Which side chains suit the acidic face of an SbtR-like C-terminal domain? An antibody Fv worked through swap by swap

The target is the transcriptional regulator SbtR-like C-terminal domain-containing protein, and the chemical problem is its surface. The site is crowded with acids (Glu3, Glu6, Glu61, Asp65, Asp67, Asp70, Asp71), broken up by prolines (Pro4, Pro7) and by loops that expose their backbone. A binder has to answer the negative charge, use the few greasy patches, and satisfy backbone polar groups all at once. Structures and outcomes alike were computed, not measured: each design was judged on its modelled complex and the scores given to that interface. Whether any of them really binds is unknown.

Target sequence: MAEPAEPAVVRLRAALRTFAEIQYDSARHHGGELAALLHSGEHVDRARQRLREFVENLIAEAAQDGDLRDDVAAGELAGYCLHALTAAGTVDSHDAVHRLVAVTLAGLGTPAPPP

Starting antibody Fv, heavy then light: VH: QVQLQESGPGLVAPSQSLSITCTVSGFSLAFRRVNWVRQPPGKGLEWLGMIRHDGNTEYNSALKSRLSISKDNSKSQVFLKMNSLHTDDTARYYCARPKHAGFAYWGQGTTVTVSS VL: DIVLTQSPASLSASVGETVTITCRASGNVYRKLAWYQQKQGKSPQLLVYYASYLLDGVPSRFSGSGSGTQYSLKINSLQPDDFGSYYCQHSYTLPTFGGGTKLEIK

In silico complex, binder last:
């Protein structure tokens, strides 16, 4: 089994960027009904769940490494990241996608102020 | 700027307890972990334990029965307690914070001598 | 617990020489291996994390390498400031440190 070449936080950034780019590219694909069918159904639901678990595991590892916030459950942060980055489908450029990824990652490192 | 600073008793008698305070700044104990490490004179580094954001702890298995780590988030303080001291517990005691899966931030350490 | 065996225990070298320190783990640590420098009377300072990444500000003459159970720290073109003790440490499971290597000026 090959060992990960890079720290968990670096792997997480790459995974989130890849997901965001897919959202961006999918929005520009004029496949209409076919794209909609590919984004719904049992196969897509299982793929989404596996992606969420993958992102969750990376967040947990990066938090253990001291690189991310430790006070919010990794599963909640995974859900946050993936939902936030669906917004990449609404932006007009790759630069805007990268800014959304950066903003999303910043939320993983900064605790919320106390109520 | 992340800083950690230890304060301890200096000299302690055998069979007594050791209490050391780590005061932190530049980060919150509510979302970061803190580790304890010691170094006997002229010897290497030994990890003692750590405390997570939620107060859960892990300890060096060889020392677990004698160690207790706690914290007070509002005072930005982490506490190390070690019971039933031996002269072999003479060491410099450090607190440290991980980043990048390594201890990127260390206090200056405090020396504790266990002597009768 | 994973045991780290560090070698050599001590090493004498001259300014300008290249030295290599090794760290062998009793089990795979999956590149979660750090290197520290410690000067006499000072706290350890992190040099290398994740086996091969240099912490910002560490001179490029330091390099880490390895995977699995075998890791090394190389110091090219030794400078007077490089003498001191060096430790490896893993954080894959409960952290443990290597026994240290004392690097002395010849």
């Amino acid at each position: 089994m090959a060992e990960p070449a890079e720290p968990a936080v670096v792997r997480l950034r790459a995974a989130l960027r890849t997901f965001a780019e897919i959202q961006y590219d999918s929005a520009r694909h004029h496949g209409g009904e076919l794209a909609a069918l590919l984004h719904s159904g049992e196969h897509v639901d299982r793929a989404r769940q596996r992606l969420r678990e993958f992102v969750e595991n990376l967040i947990a590892e990066a938090a253990q490494d001291g690189d991310l916030r430790d006070d919010v459950a990794a599963g909640e942060l995974a859900g946050y990241c993936l939902h936030a980055l669906t917004a990449a489908g609404t932006v007009d450029s790759h630069d805007a996608v990268h800014r959304l990824v950066a903003v999303t990652l910043a939320g993983l490192g900064t605790p919320a102020p106390p109520p | 700027q992340v800083q950690l600073q230890e304060s301890g008793p200096g000299l302690v008698a055998p069979s007594q307890s050791l209490s050391i305070t780590c005061t932190v700044s530049g980060f919150s104990l509510a979302f970061r972990r803190v580790n304890w490490v010691r170094q006997p004179p002229g010897k290497g580094l030994e990890w003692l334990g750590m405390i997570r954001h939620d107060g859960n702890t892990e300890y060096n298995s060889a020392l677990k029965s004698r160690l207790s780590i706690s914290k007070d988030n509002s005072k930005s303080q982490v506490f190390l307690k070690m019971n039933s001291l031996h002269t072999d517990d003479t060491a410099r005691y450090y607190c440290a914070r991980p980043k990048h899966a390594g201890f990127a931030y260390w206090g200056q350490g405090t020396t504790v001598t266990v002597s009768s | 617990d994973i045991v780290l065996t560090q070698s050599p225990a001590s090493l004498s070298a001259s300014v300008g020489e290249t030295v290599t320190i090794t760290c062998r783990a009793s089990g795979n640590v999956y590149r979660k291996l750090a290197w520290y420098q410690q000067k006499q009377g000072k706290s350890p300072q992190l040099l290398v994390y994740y086996a091969s990444y240099l912490l910002d500000g560490v001179p490029s003459r330091f390099s880490g390498s390895g995977s699995g159970t075998q890791y090394s720290l190389k110091i090219n073109s030794l400078q007077p400031d490089d003498f001191g003790s060096y430790y490896c440490q893993h954080s894959y499971t409960l952290p443990t440190f290597g026994g240290g290597t004392k690097l002395e000026i010849k």

Numbering is sequential along each chain, not Kabat or IMGT. In the starting model, the first and second heavy loops faced target Leu68 to Asp71, the third heavy loop ran along Asp65 and Asp67, and the light chain covered Glu3 to Pro7 and Glu61. Every design below changed two residues of the current baseline.

1. The first design combined heavy Arg32→Gln and heavy Arg33→Ile, both in the first heavy loop. Arg32's side chain had hydrogen-bonded to the backbone of target Leu68, while Arg33 had formed a salt bridge with Asp70 and rested against Gln64. Together the swaps were predicted to weaken binding, so the starting antibody remained the baseline. Gln32 kept only a slight contact with Gly66, Ile33 only a slight one with Asp70, and neighbouring heavy Phe31 lost its backbone pairing with Asp70. Isoleucine has no charge to offer an aspartate, which probably contributed.

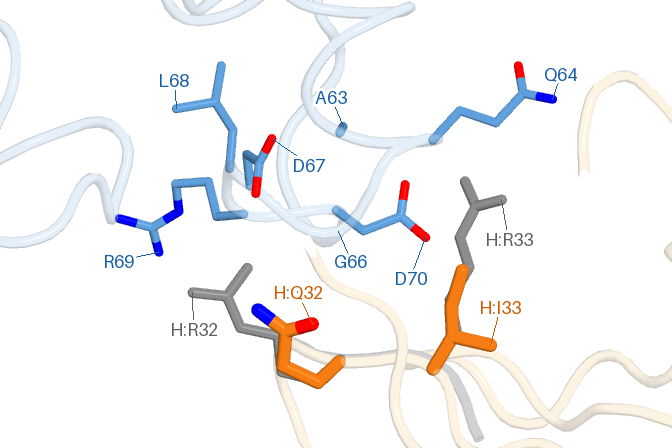
Close-up of heavy Arg32→Gln and Arg33→Ile beside target Gln64, Leu68 and Asp70, with the old side chains gray, the new ones orange and the target's residues blue. These views use one predicted model apiece and draw its polar contacts as dashes; a bond that most other predictions lack is treated as absent in the text.

2. Next came two light-chain swaps, Arg31→Ile in the first loop and Tyr53→Thr after the second. Arg31 had made light contact with target Glu3, Pro4 and Ala5; Tyr53 had lain against Pro7. This pair, too, was predicted to weaken binding and was not kept. Ile31 settled against Pro4, but Thr53 had no lasting contact with the target. Light Tyr50 gained a hydrogen bond to Asp65 while losing one to the backbone of Glu6, and light Gly68 lost its backbone bond to Glu3. The smaller threonine probably could not replace tyrosine's cover over Pro7.

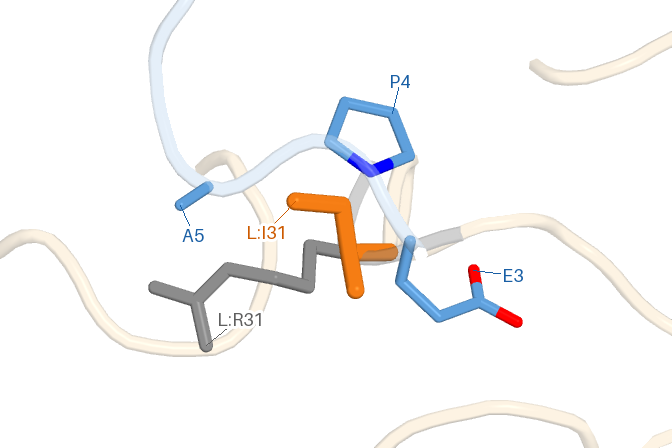
Close-up of light Arg31→Ile beside target Glu3, Pro4 and Ala5.

3. Heavy Arg32→Ser was then paired with light Tyr50→Arg. Arg32 still held the backbone of target Leu68, and Tyr50, in the second light loop, hydrogen-bonded to the backbone of Pro4 and Glu6 and lay against Glu6 and Pro7. The combination was predicted to be severely damaging, and the baseline stood. The model gave no trustworthy placement for either new residue, so there were no new contacts to interpret. An arginine might have been expected to suit Glu6, but it lacks tyrosine's aromatic ring, which may matter beside Pro7.

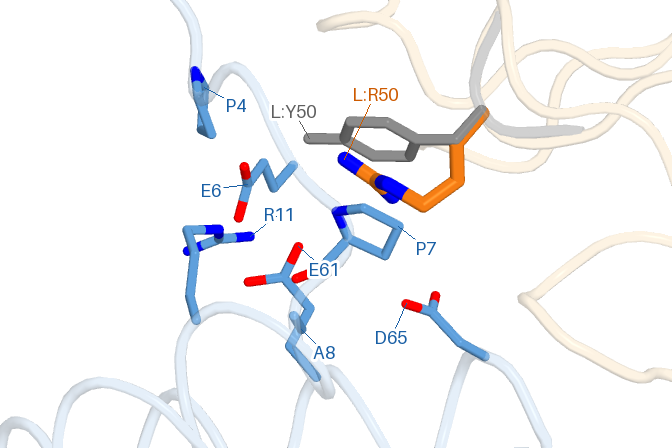
Close-up of light Tyr50→Arg, laid onto the earlier design's pose, beside target Pro4, Glu6 and Pro7.

4. This design joined heavy Pro98→Ala, in the third heavy loop, to light Tyr30→Arg, in the first light loop. Pro98 had touched target Asp65 and Gly66 only lightly, and Tyr30 had rested against Glu3. The pair was predicted to strengthen binding, and both swaps were carried forward into a new baseline. Ala98 kept the same slight contacts, and Arg30 actually touched Glu3 less than the tyrosine had. Contacts alone don't explain the gain; placing positive charge near a glutamate is a plausible contributor.

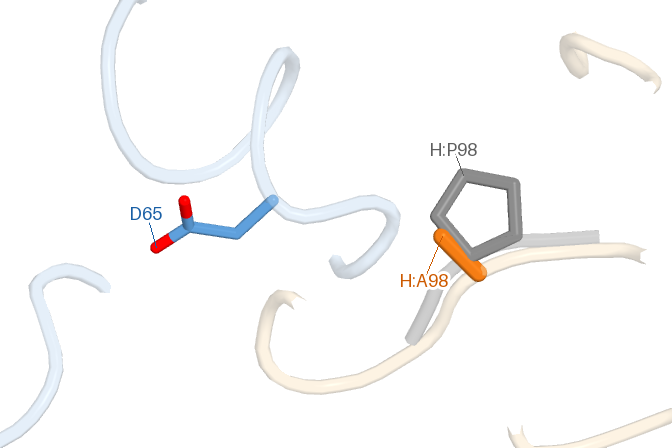
Close-up of heavy Pro98→Ala beside target Asp65.

5. Heavy Phe31→Ile and heavy Gly102→Ala were tried together. Phe31 paired backbone to backbone with target Asp70 and lay against Asp71, whereas Gly102 had no lasting contact. The two swaps were predicted to be advantageous, and both entered the baseline. Ile31 reproduced the phenylalanine's contacts and Ala102 still touched nothing. What changed was nearby: heavy Arg32 gained a hydrogen bond to the backbone of Gly66, light Arg31 settled on Glu3, and light Tyr53 bonded to the backbone of Ala5. Those gains may account for the improvement, though how the swaps produced them isn't clear.

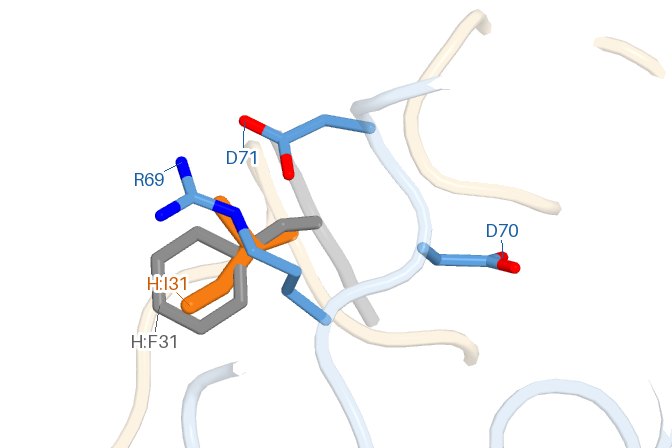
Close-up of heavy Phe31→Ile beside target Arg69, Asp70 and Asp71.

6. Here heavy Ala101→Asn met light Lys32→His. Ala101 paired backbone to backbone with target Asp65 and sat against it; Lys32 formed salt bridges with Glu61 and Asp65. A large loss of binding was predicted, and neither swap was retained. No reliable pose emerged for the new residues. Histidine is a weaker and less certain source of positive charge than lysine, a likely handicap between two acids, but the asparagine may be equally to blame.

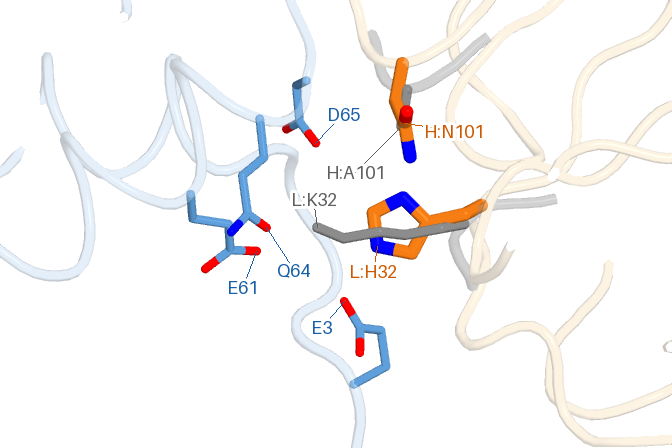
Close-up of heavy Ala101→Asn and light Lys32→His beside target Glu61, Gln64 and Asp65.

7. Heavy Arg97→Tyr went in alongside light Tyr50→Asn. Arg97 had only grazed target Gly66. Tyr50 still bonded to the backbone of Pro4 and Glu6 and now lay across Ala5, Glu6 and Pro7. Again the swaps were predicted to be highly damaging, and the baseline was unchanged. Tyr97 did no more than Arg97 had. Asn50 bonded to the backbone of Ala5 and kept Pro7, but lost the rest of the tyrosine's contacts. Heavy His100 gained contact with Asp67, heavy Arg33 lost its packing against Asp70, and light Lys32 ended up near the like-charged Arg11. The smaller, non-aromatic side chain probably covered too little of this surface.

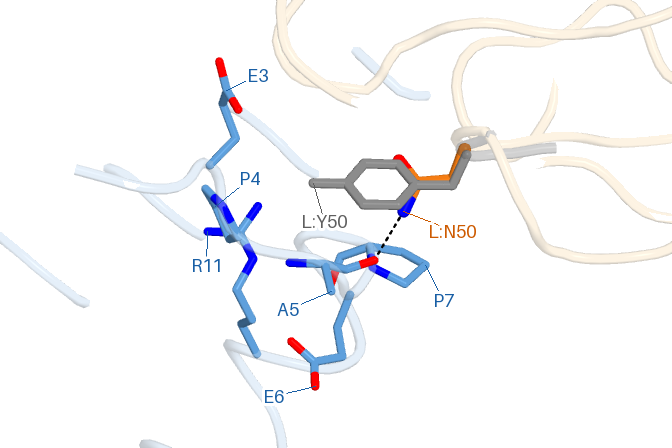
Close-up of light Tyr50→Asn beside target Pro4, Ala5, Glu6 and Pro7.

8. Heavy Arg32→Ser returned, this time with light Arg30→Asn. In the baseline Arg32 now bonded to the backbone of target Gly66, Leu68 and Gly109 and lay against Leu68; Arg30 had a slight contact with Glu3. Binding was predicted to weaken, and both arginines stayed. Ser32 only brushed Thr110, and Asn30 touched Glu3 as lightly as before, although heavy His100 did settle on Asp67. Serine is probably too short to replace arginine's reach.

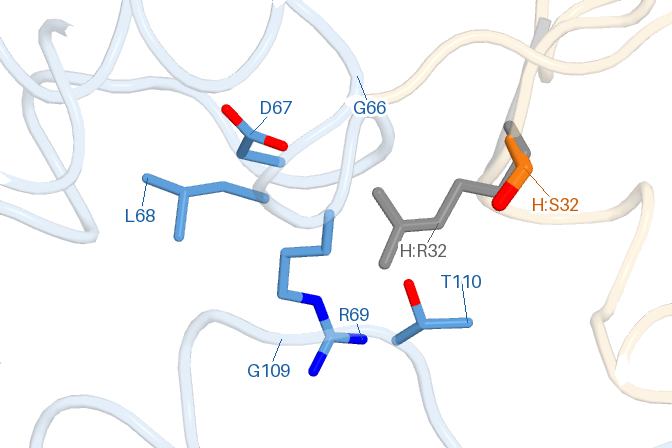
Close-up of heavy Arg32→Ser beside target Gly66, Leu68, Gly109 and Thr110.

9. Two heavy-chain swaps followed, His53→Tyr in the second loop and Ala101→Arg in the third. His53 bonded to the backbone of target Asp70 and lay against Asp70 and Asp71, while Ala101 kept its backbone pairing with Asp65. The result was predicted to be weaker than the baseline, which was left alone. Tyr53 kept the packing but not the hydrogen bond. Arg101 looked good locally, with a salt bridge to Asp65 and a hydrogen bond to Gln64. Elsewhere, light Tyr53 reached Ala5, but heavy Arg33 lost packing on Asp70, and light Lys32 lost its salt bridge with Asp65 and its contact with Glu61. The new arginine may simply have competed with Lys32 for the same acid.

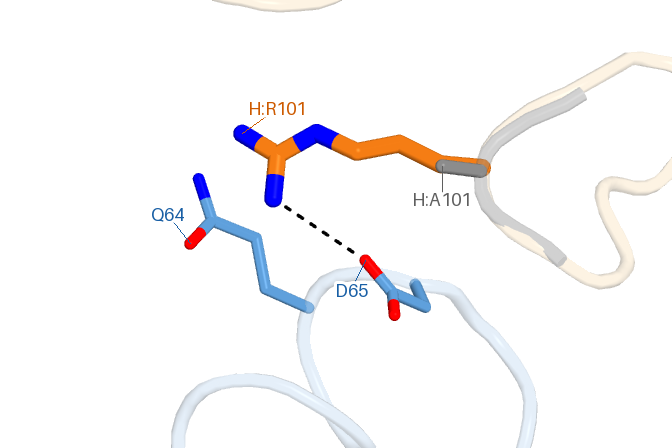
Close-up of heavy Ala101→Arg beside target Gln64 and Asp65.

10. Heavy Ala101→Lys was combined with light Arg31→His. Ala101 had the contacts just described, and Arg31 rested on target Glu3. The pair was predicted to weaken binding greatly, and the baseline held. Lys101 kept the alanine's contacts with Asp65, and His31 moved to Ala5. Heavy His100 gained contact with Asp67, but light Lys32 again lost its salt bridge with Asp65 and its packing on Glu61, and light Tyr53 lost its bond to the backbone of Ala5. A second lysine crowding the same acid is one possible reason.

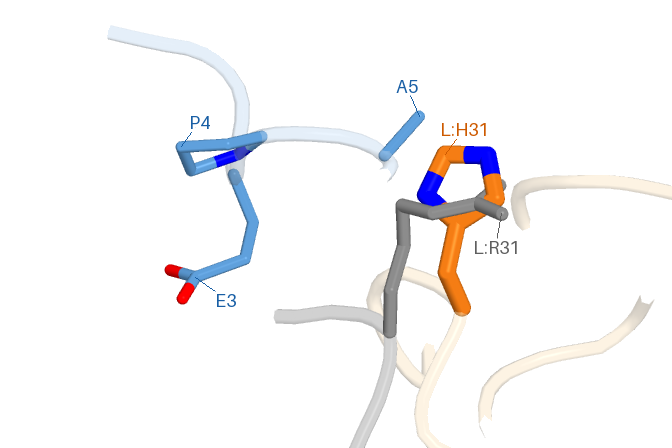
Close-up of light Arg31→His beside target Glu3, Pro4 and Ala5.

11. This design brought in heavy Arg52→Tyr and heavy His100→Leu. Arg52, in the second loop, had only skimmed target Asp70. His100, in the third, used its backbone to bond with Asp65 and Asp67 and its side chain to bond with Asp67. Binding was predicted to strengthen, and both swaps became part of the baseline. Tyr52 had no lasting contact. Leu100 kept the backbone bonds, gave up the side-chain one, and packed against Pro7 and Asp67, while heavy His53 lost its bond to the backbone of Asp70. A greasy side chain against a proline probably helped.

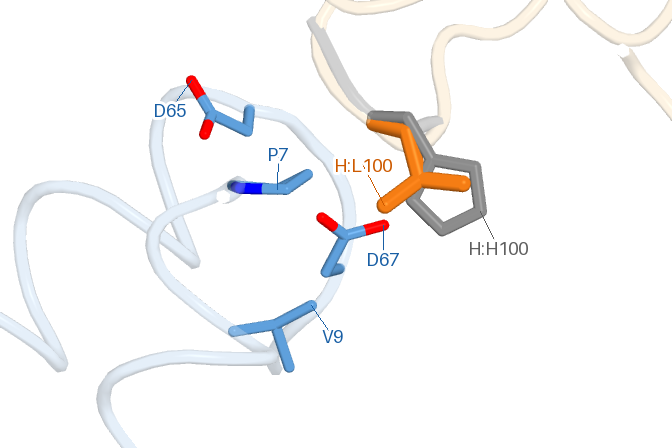
Close-up of heavy His100→Leu beside target Pro7, Asp65 and Asp67.

12. Heavy Ala104→Leu was tested with light Asn28→Pro. Ala104 lay away from the target; Asn28 hydrogen-bonded to target Glu3. The pair was predicted to be tolerated, leaving binding about where it was, so the baseline was not replaced. Leu104 also made no lasting contact, Pro28 lost the bond to Glu3, and heavy Leu100 no longer packed on Pro7. Those losses would suggest some weakening, and the contacts don't show what offset them.

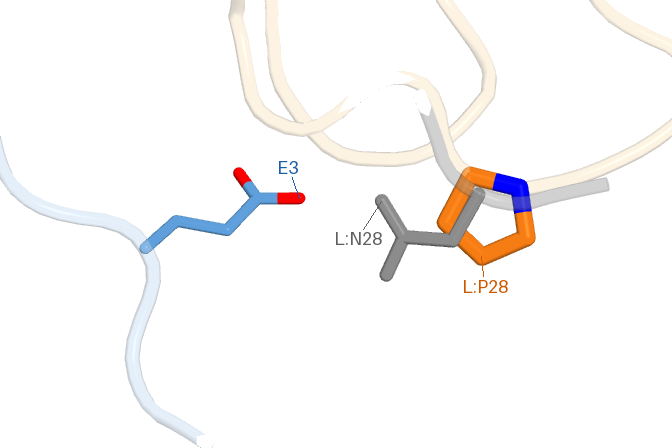
Close-up of light Asn28→Pro beside target Glu3.

13. Heavy Arg32→Ser was now joined by heavy Leu100→His, which restored the starting residue at 100. Arg32 held the backbone of target Gly66, Leu68 and Gly109, and Leu100 packed on Pro7 and Asp67. The prediction was weaker binding, and the baseline kept both residues. Ser32 only grazed Asp70. His100 regained its side-chain bond to Asp67 but lost Pro7, and light Tyr53 lost its bond to the backbone of Ala5. The loss of the long arginine is a likely part of the cause, though its share can't be separated.

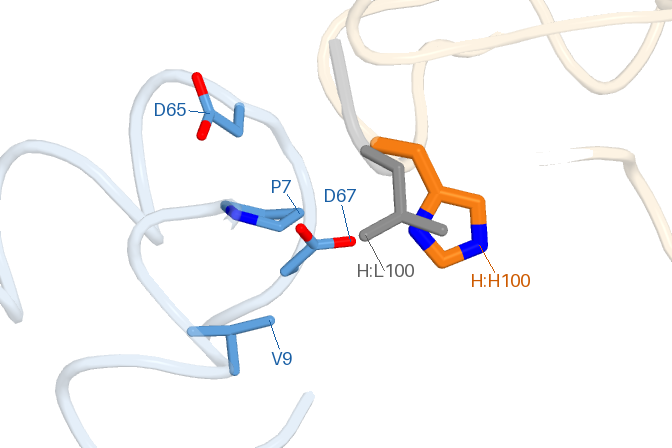
Close-up of heavy Leu100→His beside target Pro7, Asp65 and Asp67.

14. Back in the first heavy loop, Ile31→Asp was paired with Arg33→Asn. Ile31 lay against target Arg69 and Asp71 and paired through its backbone with Asp70; Arg33 kept its salt bridge with Asp70. Predicted binding fell sharply, and the baseline was retained. Neither new residue could be placed with confidence. Adding a negative charge and removing a positive one beside Asp70 and Asp71 would be expected to cause repulsion.

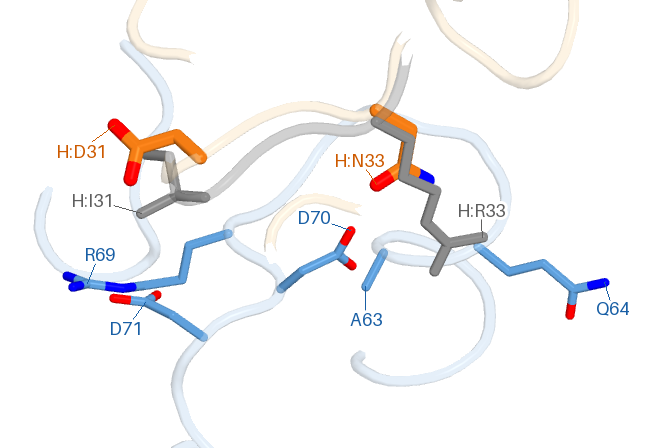
Close-up of heavy Ile31→Asp and Arg33→Asn, laid onto the earlier design's pose, beside target Arg69, Asp70 and Asp71.

15. The last design put heavy Leu100→Met together with light Tyr50→Asp. Leu100 had its contacts with target Pro7, Asp65 and Asp67, and Tyr50 its bonds to the backbone of Pro4 and Glu6 and its packing over Ala5, Glu6 and Pro7. This was predicted to be extremely damaging, and neither swap was adopted. No dependable pose was found. Methionine is a fairly mild replacement for leucine, so the acid placed near Glu6 is the likelier culprit, though the pair doesn't prove it.

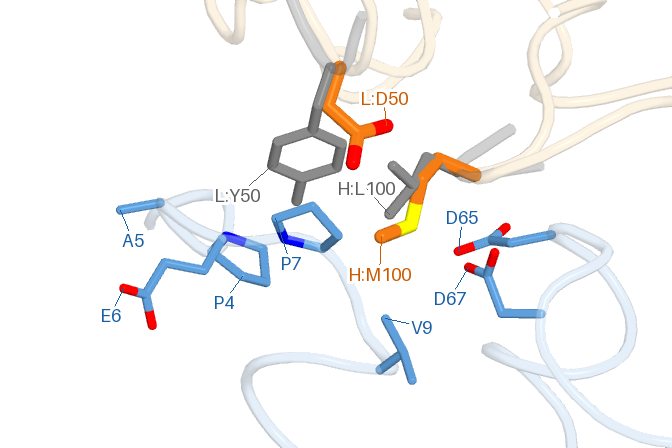
Close-up of light Tyr50→Asp and heavy Leu100→Met, laid onto the earlier design's pose, beside target Pro7, Glu6 and Asp67.

The overall best was therefore the baseline set by design 11, carrying heavy Phe31→Ile, Arg52→Tyr, Pro98→Ala, His100→Leu and Gly102→Ala, plus light Tyr30→Arg. It was predicted to bind far better than the start, with moderate confidence in the modelled interface.

Best design, heavy then light: VH: QVQLQESGPGLVAPSQSLSITCTVSGFSLAIRRVNWVRQPPGKGLEWLGMIYHDGNTEYNSALKSRLSISKDNSKSQVFLKMNSLHTDDTARYYCARAKLAAFAYWGQGTTVTVSS VL: DIVLTQSPASLSASVGETVTITCRASGNVRRKLAWYQQKQGKSPQLLVYYASYLLDGVPSRFSGSGSGTQYSLKINSLQPDDFGSYYCQHSYTLPTFGGGTKLEIK

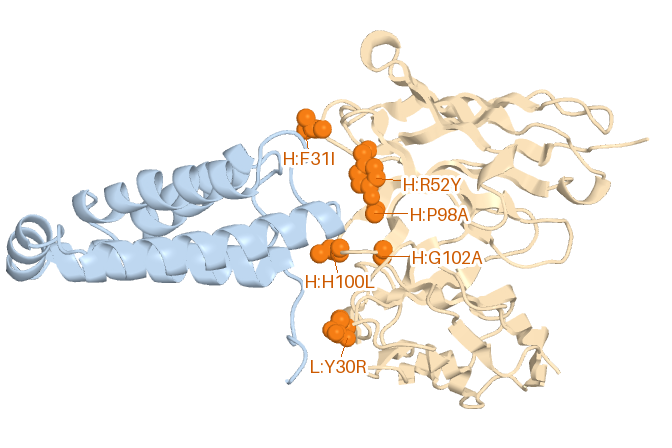
The whole final complex, with the target pale blue, the binder pale orange and the side chains that differ from the start shown as orange spheres.

So what does this target want from a binder? Every design changed two residues, so these are leanings, not isolated effects. The predictions favor positive charge where the acids cluster: heavy Arg33 for Asp70, and light Lys32 for Glu61 and Asp65. Heavy Arg32 matters differently, as a long side chain that reaches exposed backbone; serine and glutamine both coincided with losses. Light Tyr50 looks like the aromatic anchor over Ala5, Glu6 and Pro7, since arginine, asparagine and aspartate all came with large predicted losses. Light Tyr53 seems to support it.

Heavy position 100 appears to prefer leucine, which can pack on Pro7 while its backbone bonds to Asp65 and Asp67. Heavy position 101 is best left as a small alanine: asparagine, arginine and lysine all fared worse, and the two basic ones coincided with Lys32 losing its salt bridge to Asp65. Isoleucine suits heavy 31, and arginine suits light 30 and 31 near Glu3. Light Asn28 seems more negotiable.

Avoid adding acids to this surface, trimming the long or aromatic side chains that cover it, and judging a swap by its own new contacts alone. More positive charge isn't automatically better, either: it has to go where it doesn't disturb a salt bridge already in place.